Side-chain replacements in a minibinder for a RICIN domain protein

The target was a RICIN domain-containing protein from Halobacteria, possibly one domain of it.

Target sequence: MSEGTYRLTNANSGKFLEVANADTSDGANVRQYADTGHPCQEWDVSANGDGTYTFTNANSGKFLEVAGAGTSDGDNVRQYADTGSPCQDWIVLDNGDGTVSLENANSGKVAEVYEASTADGANVVQWSSNGGAWQRWNLQQI

Starting binder sequence: SFDDFRKVASEEDRLYVRTEMERLMLEKGFSPLEADEAYLAFGEAYIENYPGEDPIEAFEAFYEELMQ

The two are predicted to dock like this:
């Protein structure tokens, strides 16, 4: 995966991965939402050099992570300051159809829009991979 | 719709049902995708066929019918 700034859309809903309400605080929630053009929907992707990547929100500079280094289905995805924890490291899996899945390096689970929701504001969590479209993301480098 | 199911069933109940559907269906040899699709189908069926019932009891009835 090339380093750079990306917008990510859920393959099921067409909606953008964002930090809710352009919040810049630690623990602010990550969700899907319609295109607002706001930098909270943009993610700076950096390679760690070991096959994993960090996703930092272009608005806040904070890292995409699974809250509390959780390893369970349904554990929340949020932003947080750099902790060095592997819960802030992601493997970008090519699905072979133009989409990717984002596997958390700590848990081995993938980022999904919860319950396949197509609604604005629907939550993003980690879940065991099943191949569903709500676990797949389109990357658009900007 | 599944969105209507989300409005009336607690997150705790929905998480239990999703997880339990997966456990039961994987035990019978279904794929994880098939289990998750069945969970989504249950949420749609709940509104139409089991409105106002305890979601866990409704799930048990739905699952029993699914596996006939």
């Amino acid at each position: 995966m090339s380093e750079g700034t990306y917008r990510l859309t859920n393959a099921n809903s067409g909606k953008f991965l964002e930090v809710a309400n352009a919040d810049t605080s630690d623990g602010a929630n990550v969700r899907q939402y319609a295109d607002t053009g706001h930098p909270c929907q943009e993610w700076d992707v950096s390679a760690n050099g070991d096959g994993t990547y960090t996703f930092t929100n272009a608005n806040s500079g904070k890292f995409l992570e699974v809250a509390g280094a959780g390893t369970s289905d349904g554990d929340n995805v949020r932003q947080y300051a750099d902790t060095g924890s592997p819960c802030q490291d992601w493997i970008v899996l090519d699905n072979g159809d133009g989409t990717v899945s984002l596997e958390n390096a700590n848990s081995g689970k993938v980022a999904e829009v919860y319950e396949a929701s197509t609604a604005d504001g629907a939550n993003v969590v980690q879940w065991s991979s099943n191949g569903g479209a709500w676990q797949r993301w389109n990357l658009q480098q900007i | 719709s599944f969105d209507d199911f989300r409005k009336v069933a607690s997150e705790e109940d929905r998480l239990y049902v999703r997880t339990e559907m997966e456990r039961l269906m994987l035990e019978k040899g279904f794929s994880p995708l098939e289990a998750d699709e069945a969970y989504l189908a249950f949420g749609e069926a709940y509104i139409e066929n089991y409105p106002g019932e305890d979601p866990i009891e409704a799930f048990e009835a739905f699952y029993e019918e699914l596996m006939q």

All structures and binding effects here were computed, and none was measured.

The first design made two replacements in the starting binder, R18Y in helix 2 and L40F in helix 3. R18 had formed a salt bridge with target E112 and lain against target W127, while L40 had touched target A116 and W134. Once both were adopted, the binder was predicted to bind far more loosely, and no reliable placement emerged. Tyrosine cannot keep the salt bridge, and phenylalanine may have crowded its site, but the effects could not be separated. The starting binder remained the baseline.

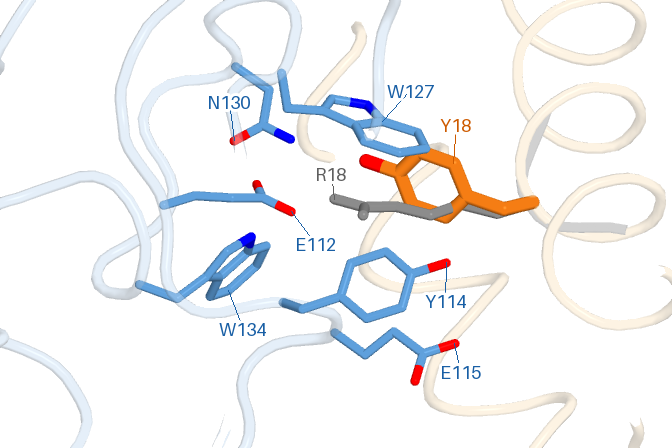
R18Y laid onto the earlier pose near target E112, Y114, E115 and W127, with the old side chain gray, the new one orange and target residues blue. These views use one predicted model apiece and draw its polar contacts as dashes; a bond that most other predictions lack is treated as absent in the text.

Next came D36Y in helix 3. D36 had hydrogen-bonded to target N130 and W134 and rested on the latter, with its negative charge close to that of target E112. The replacement weakened predicted binding and left the binder's position uncertain. Tyrosine removed the charge, but its ring was probably too large for the space.

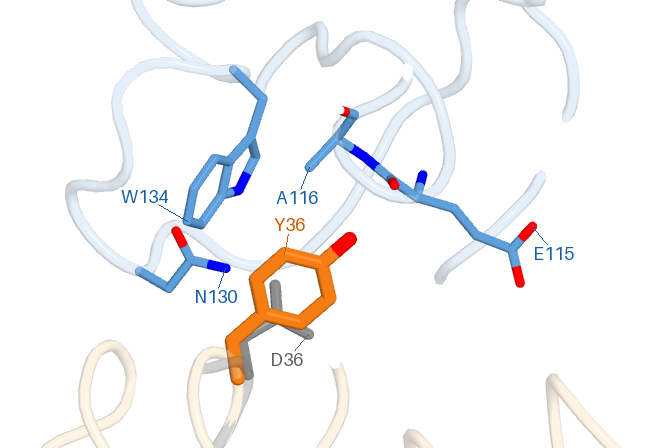
D36Y with target E115, A116, N130 and W134.

R6L changed a helix 1 arginine that had formed a salt bridge with target E115, hydrogen-bonded to its backbone and touched target S117. With R6L, the modelled binder held the target far less firmly and could not be placed with confidence. A leucine side chain offers neither charge nor hydrogen bond donors, which likely explained the loss.

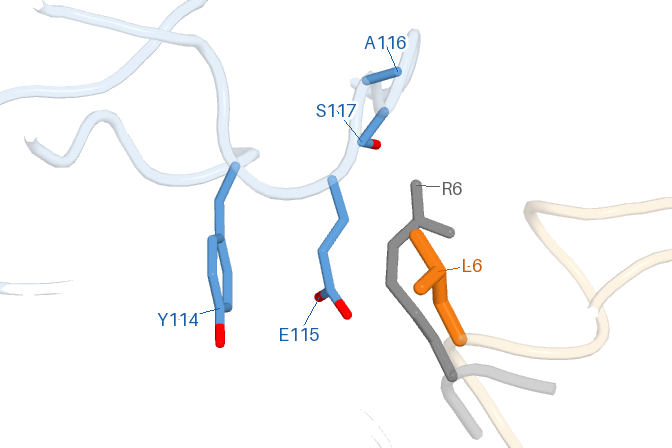
R6L with target Y114, E115, A116 and S117.

F2K, also in helix 1, replaced a ring that had leaned on target E115. This variant was predicted to bind more loosely. K2 made no lasting target contact, although binder T19 now touched target W127. A flexible lysine apparently could not stand in for the ring, even with a charge complementary to the glutamate.

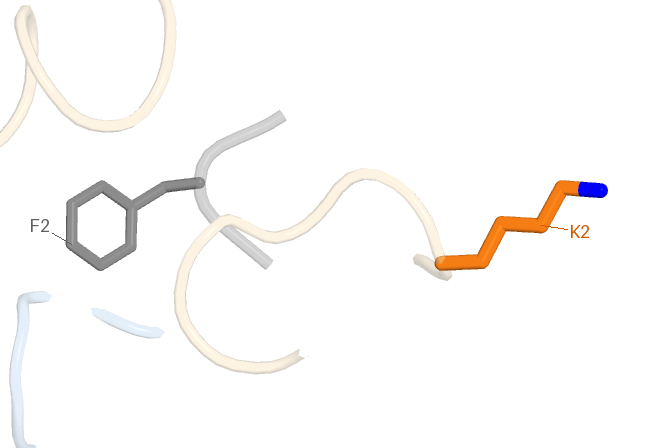
F2K with the old binder laid onto the new pose and no target residue close enough to be drawn.

L33S shortened a helix 3 leucine that had only grazed target N130, G132 and W134. It greatly weakened computed binding, and no dependable pose was found. Such light contacts did not explain so large an effect, though serine's low helix propensity may have contributed.

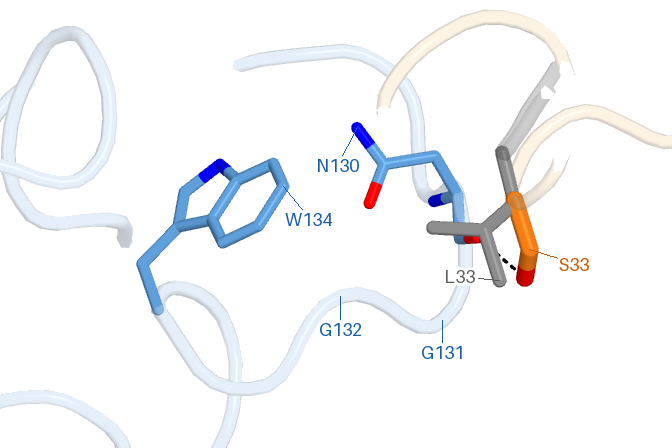
L33S with target N130, G131, G132 and W134.

L33F put an aromatic ring in place of the same lightly touching leucine. With it, the binder was expected to hold the target less firmly. F33 rested against target G132, so a closer contact brought no benefit. Leucine may have suited this spot in size and shape better than either substitute.

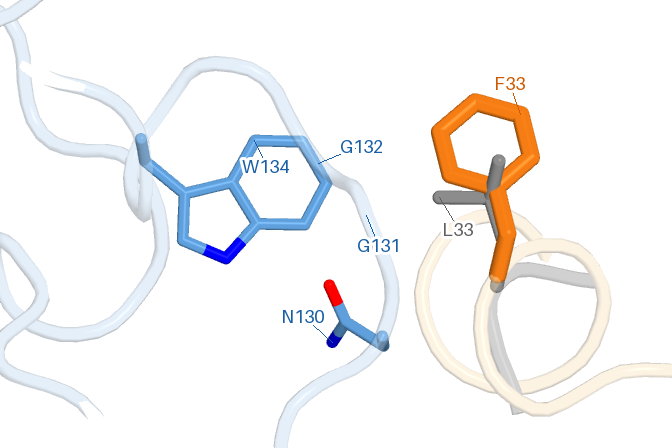
L33F with target N130, G131, G132 and W134.

L40D placed a carboxylate where the binder's leucine had met target A116 and W134. The resulting binder was predicted to bind far more loosely, with no trustworthy arrangement on the target. Burying a charge against a methyl group and an indole ring is costly, so this patch probably needed a nonpolar partner.

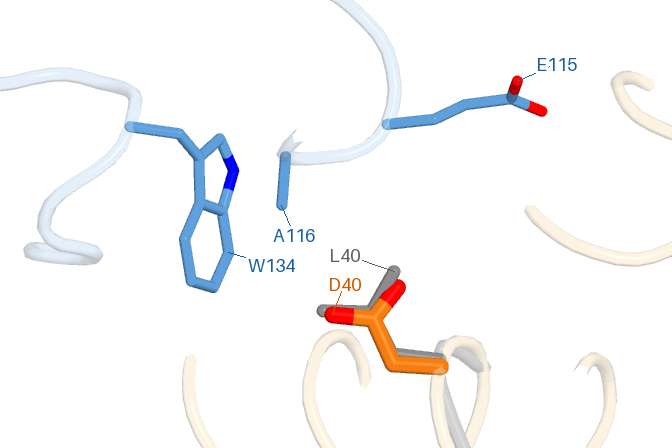
L40D laid onto the earlier pose near target E115, A116 and W134.

D36N exchanged an acid for its amide at the binder position that hydrogen-bonded to target N130 and W134 and sat near target E112. The replacement strengthened predicted binding. N36 touched N130 and W134 without the earlier hydrogen bonds, and binder E22 gained a hydrogen bond and close contact with target W127. Relief of the repulsion from E112 likely outweighed the lost bonds. This design became the baseline.

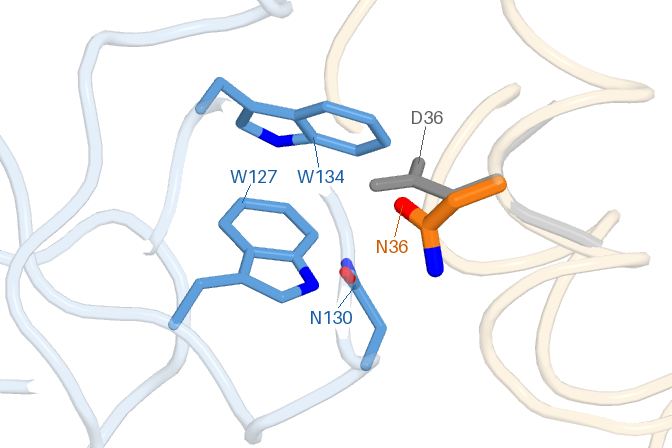
D36N with target W127, N130 and W134.

The next design combined E22D in helix 2 with Y39E in helix 3. E22 had touched and hydrogen-bonded to target W127, near the like charge of target D73, and Y39 had done both with target E115. With this pair, the modelled binder held the target far less firmly and lacked a well-defined pose. Aspartate may have been too short to reach W127, and E39 may have repelled E115, but neither was tested alone.

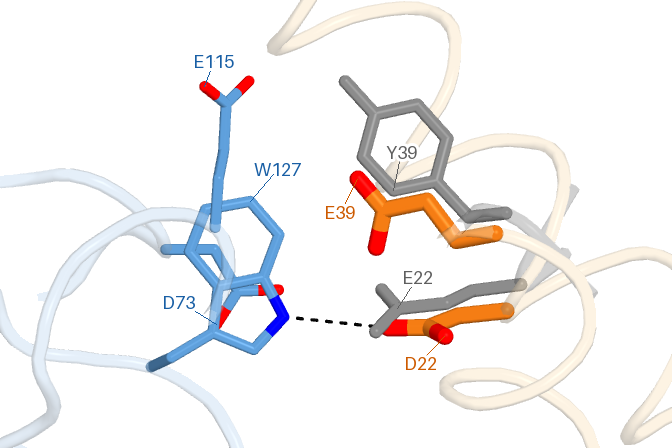
E22D and Y39E with target D73, E115 and W127.

F2Y and R6L were made together in helix 1. F2 had touched target E115, while R6 had supplied a salt bridge and backbone hydrogen bond there and reached target S117. The variant was predicted to bind more loosely. Y2 touched E115 and took over the backbone bond, and L6 lay against E115 and S117. New hydrogen bonds joined binder D3 to target T118, binder E11 to target Y114, and the backbones of binder L33 and target N130. However, binder R14 lost its close fit against E115, and binder E22 lost its bond to target W127 while moving away from target D73. The gains apparently did not repay these losses and the missing salt bridge.

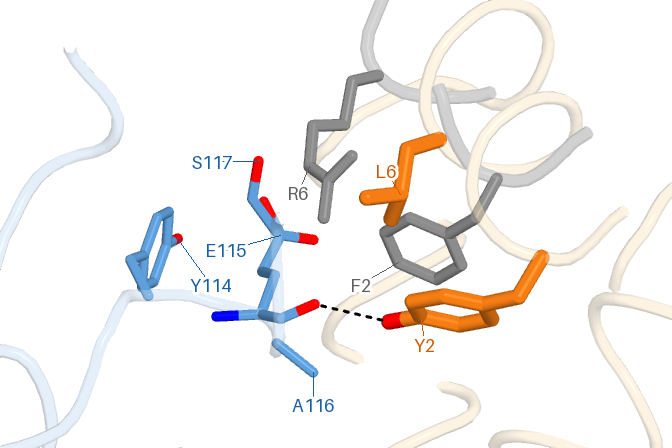
F2Y and R6L with target Y114, E115, A116 and S117.

N36A trimmed the binder's asparagine, which had rested on target N130 and W134, to a methyl group. This strengthened computed binding. A36 kept both contacts, and the backbone of binder L33 gained a hydrogen bond to that of N130. A small, helix-favoring residue probably let helix 3 settle more snugly against the target loop. The A36 design became the baseline.

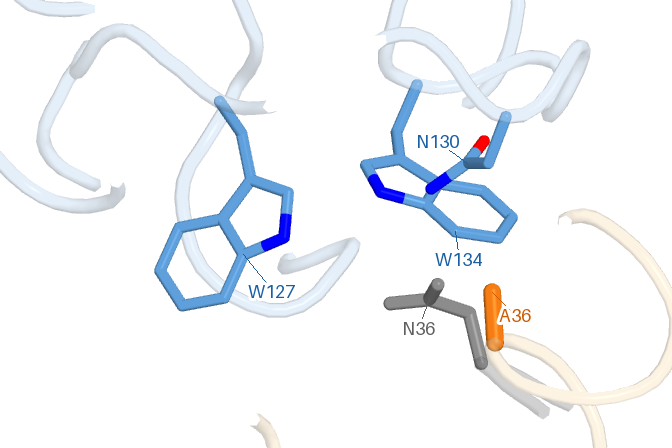
N36A with target W127, N130 and W134.

F2Y was then made alone, adding a hydroxyl to the binder ring that touched target E115. With F2Y, the binder was predicted to hold the target far less firmly. Y2 kept the contact and added a hydrogen bond to E115, while binder E22 no longer lay against target W127. Accommodating the hydroxyl may have shifted the binder, though the contacts hardly accounted for the size of the drop.

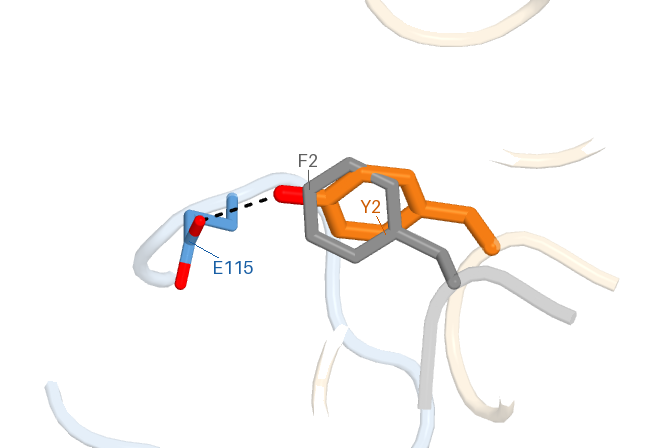
F2Y with target E115.

R6L was applied to the A36 baseline, where R6 still touched target S117 and engaged both the charge and backbone of target E115. The modelled binder bound far more loosely and had no clear position. The improvement at binder position 36 evidently had not made the arginine dispensable.

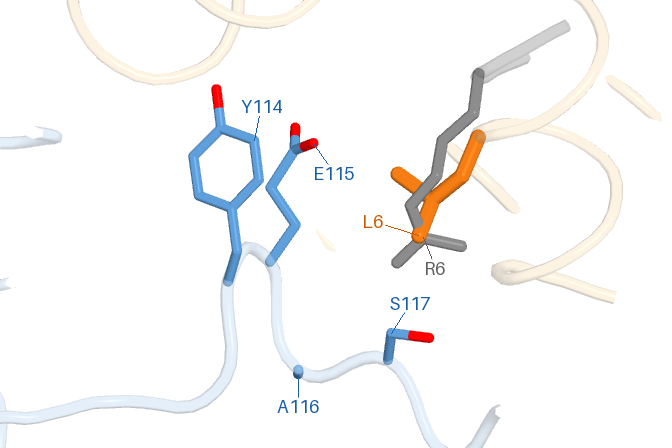
R6L with target Y114, E115, A116 and S117.

A36I enlarged the binder side chain that sat against target N130 and W134. It greatly weakened predicted binding, and the pose became unreliable. Like alanine, isoleucine is nonpolar, so its branched bulk was the likely problem, consistent with the result for tyrosine here.

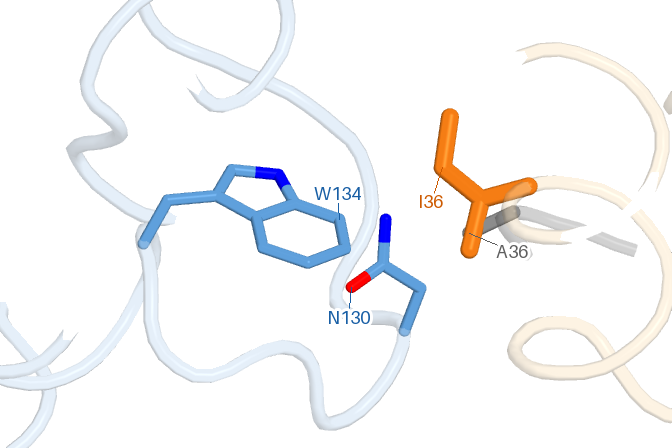
A36I with target N130 and W134.

R14F replaced a helix 2 arginine that had lain against target E115 and formed a salt bridge with it. With R14F, the binder was expected to hold the target far less firmly, and it could not be reliably positioned. A neutral ring could not pair with the carboxylate, suggesting that E115 needed R14 as well as R6.

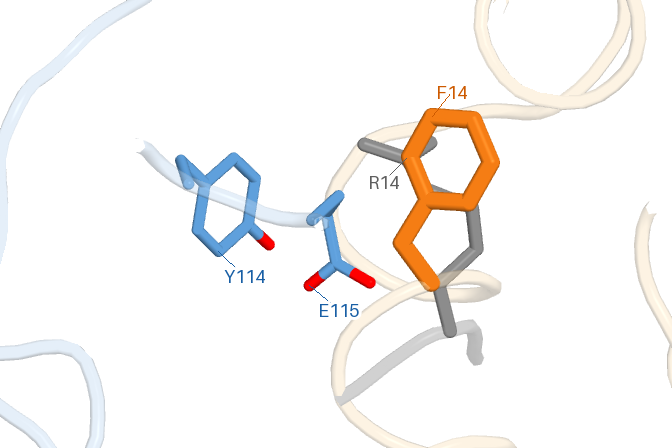
R14F with target Y114 and E115.

R6L was paired with P51L in a binder loop. R6 had engaged target E115 and S117, whereas P51 had made no regular target contact. This variant was predicted to bind far more loosely. L6 touched E115 and S117 without polar bonds, and L51 stayed clear of the target. Binder D3 gained a hydrogen bond to target T118, but binder E22 lost its hold on target W127. Removing the arginine could have explained the result, leaving the effect of P51L unknown.

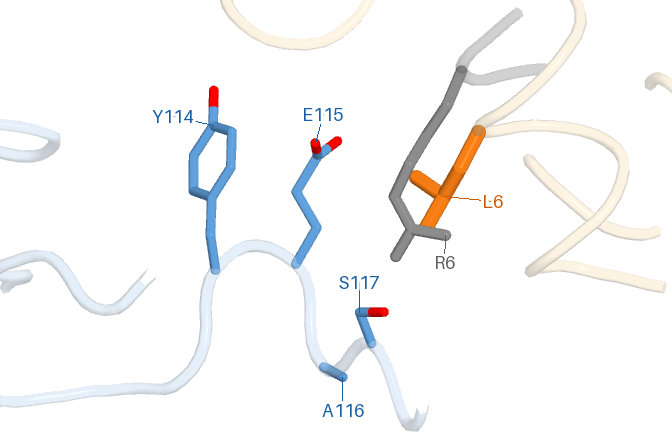
R6L with target Y114, E115, A116 and S117.

Another design joined R6L to its helix 1 neighbor K7E. R6 had been bonded to target E115 and touched target S117, while K7 had no persistent target partner. The pair greatly weakened computed binding and gave no credible pose. It made the helix more negative near an acidic target residue, although R6L alone had already caused a large predicted loss.

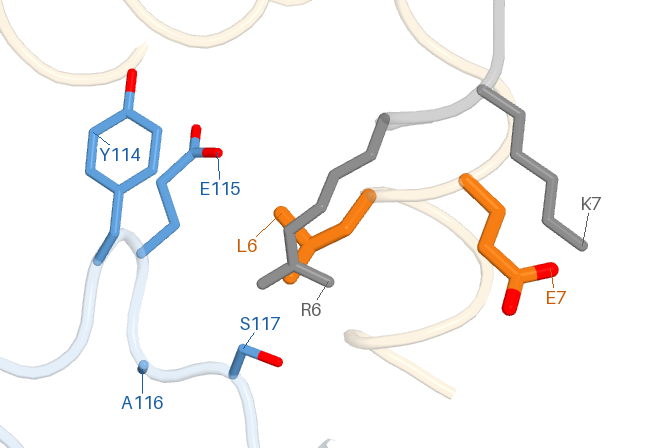
R6L and K7E with target Y114, E115, A116 and S117.

Y39W in helix 3 was combined with F62Y in helix 4. Y39 had hydrogen-bonded to target E115, and F62 had no sustained target contact. With both, the modelled binder held the target more firmly. W39 lay against E115 without the hydrogen bond, and Y62 stayed off the interface. Binder R6 gained close contact with E115, and binder E11 now touched and hydrogen-bonded to target Y114. The broader indole may have improved the fit around this target loop, but an indirect contribution from F62Y could not be excluded. Both replacements entered the baseline.

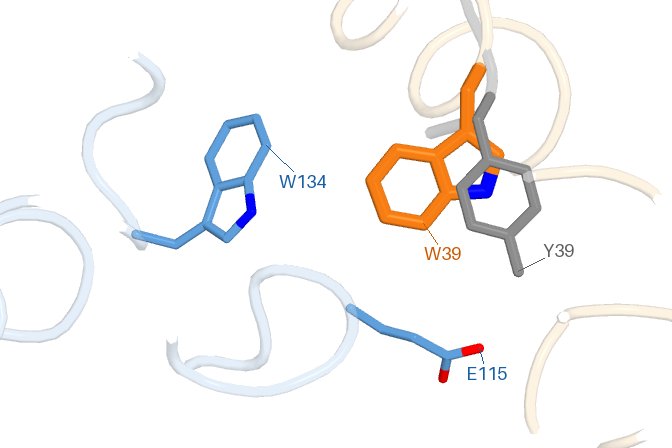
Y39W with target E115 and W134.

R6L was then combined with A36F. R6 had held target E115 through close contact, a salt bridge and a backbone hydrogen bond, and A36 had touched target N130 and W134. The variant was predicted to bind far more loosely. L6 kept only nonpolar contact with E115, while F36 met target E115, A116 and W134. Binder L33 gained contact with W134, but binder L40 lost both A116 and W134. The ring seemed to displace L40, though its cost could not be separated from that of losing the arginine.

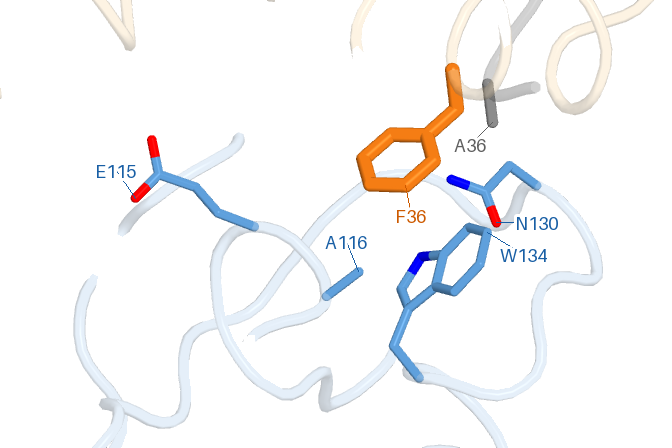
A36F with target E115, A116, N130 and W134.

The best design overall carried D36A (reached through D36N), Y39W and F62Y. It had a confidently modelled interface and was predicted to bind far more strongly than the starting binder.

Final binder sequence: SFDDFRKVASEEDRLYVRTEMERLMLEKGFSPLEAAEAWLAFGEAYIENYPGEDPIEAFEAYYEELMQ

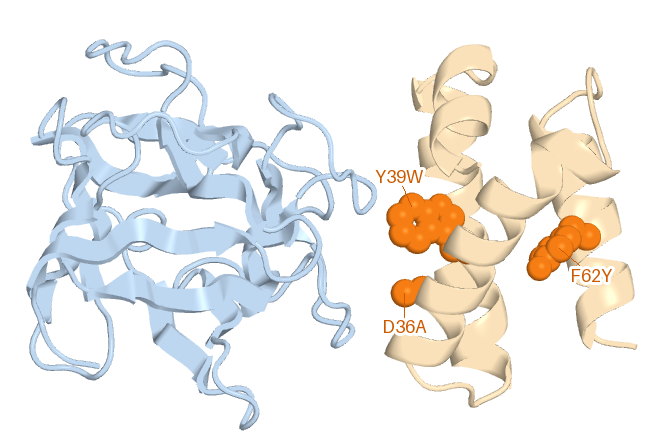
The whole final complex, with the target pale blue, the binder pale orange and side chains that differ from the start as orange spheres.

The predictions favored surrounding target E115 with two binder arginines, R6 and R14, and two aromatic rings, F2 and W39. Replacing either arginine with a nonpolar residue was strongly disfavored, and phenylalanine outperformed lysine and tyrosine at position 2. Tryptophan at 39 was supported only together with Y62.

Along helix 2, the favored binder paired E11 with target Y114 and R18 with target E112, while L15, R18, T19 and E22 gathered around target W127. The evidence for keeping R18 and E22 came from double replacements and was less direct.

On helix 3, the predictions favored a small, uncharged residue at 36, with alanine the best tried, sitting alongside binder P32 against target N130 and also touching target W134. They favored keeping leucine at 33, and at 40 against target A116 and W134. Acids at 36 or 40 and bulk at 36 were best avoided, as was trading a salt bridge to E115 for added contacts elsewhere.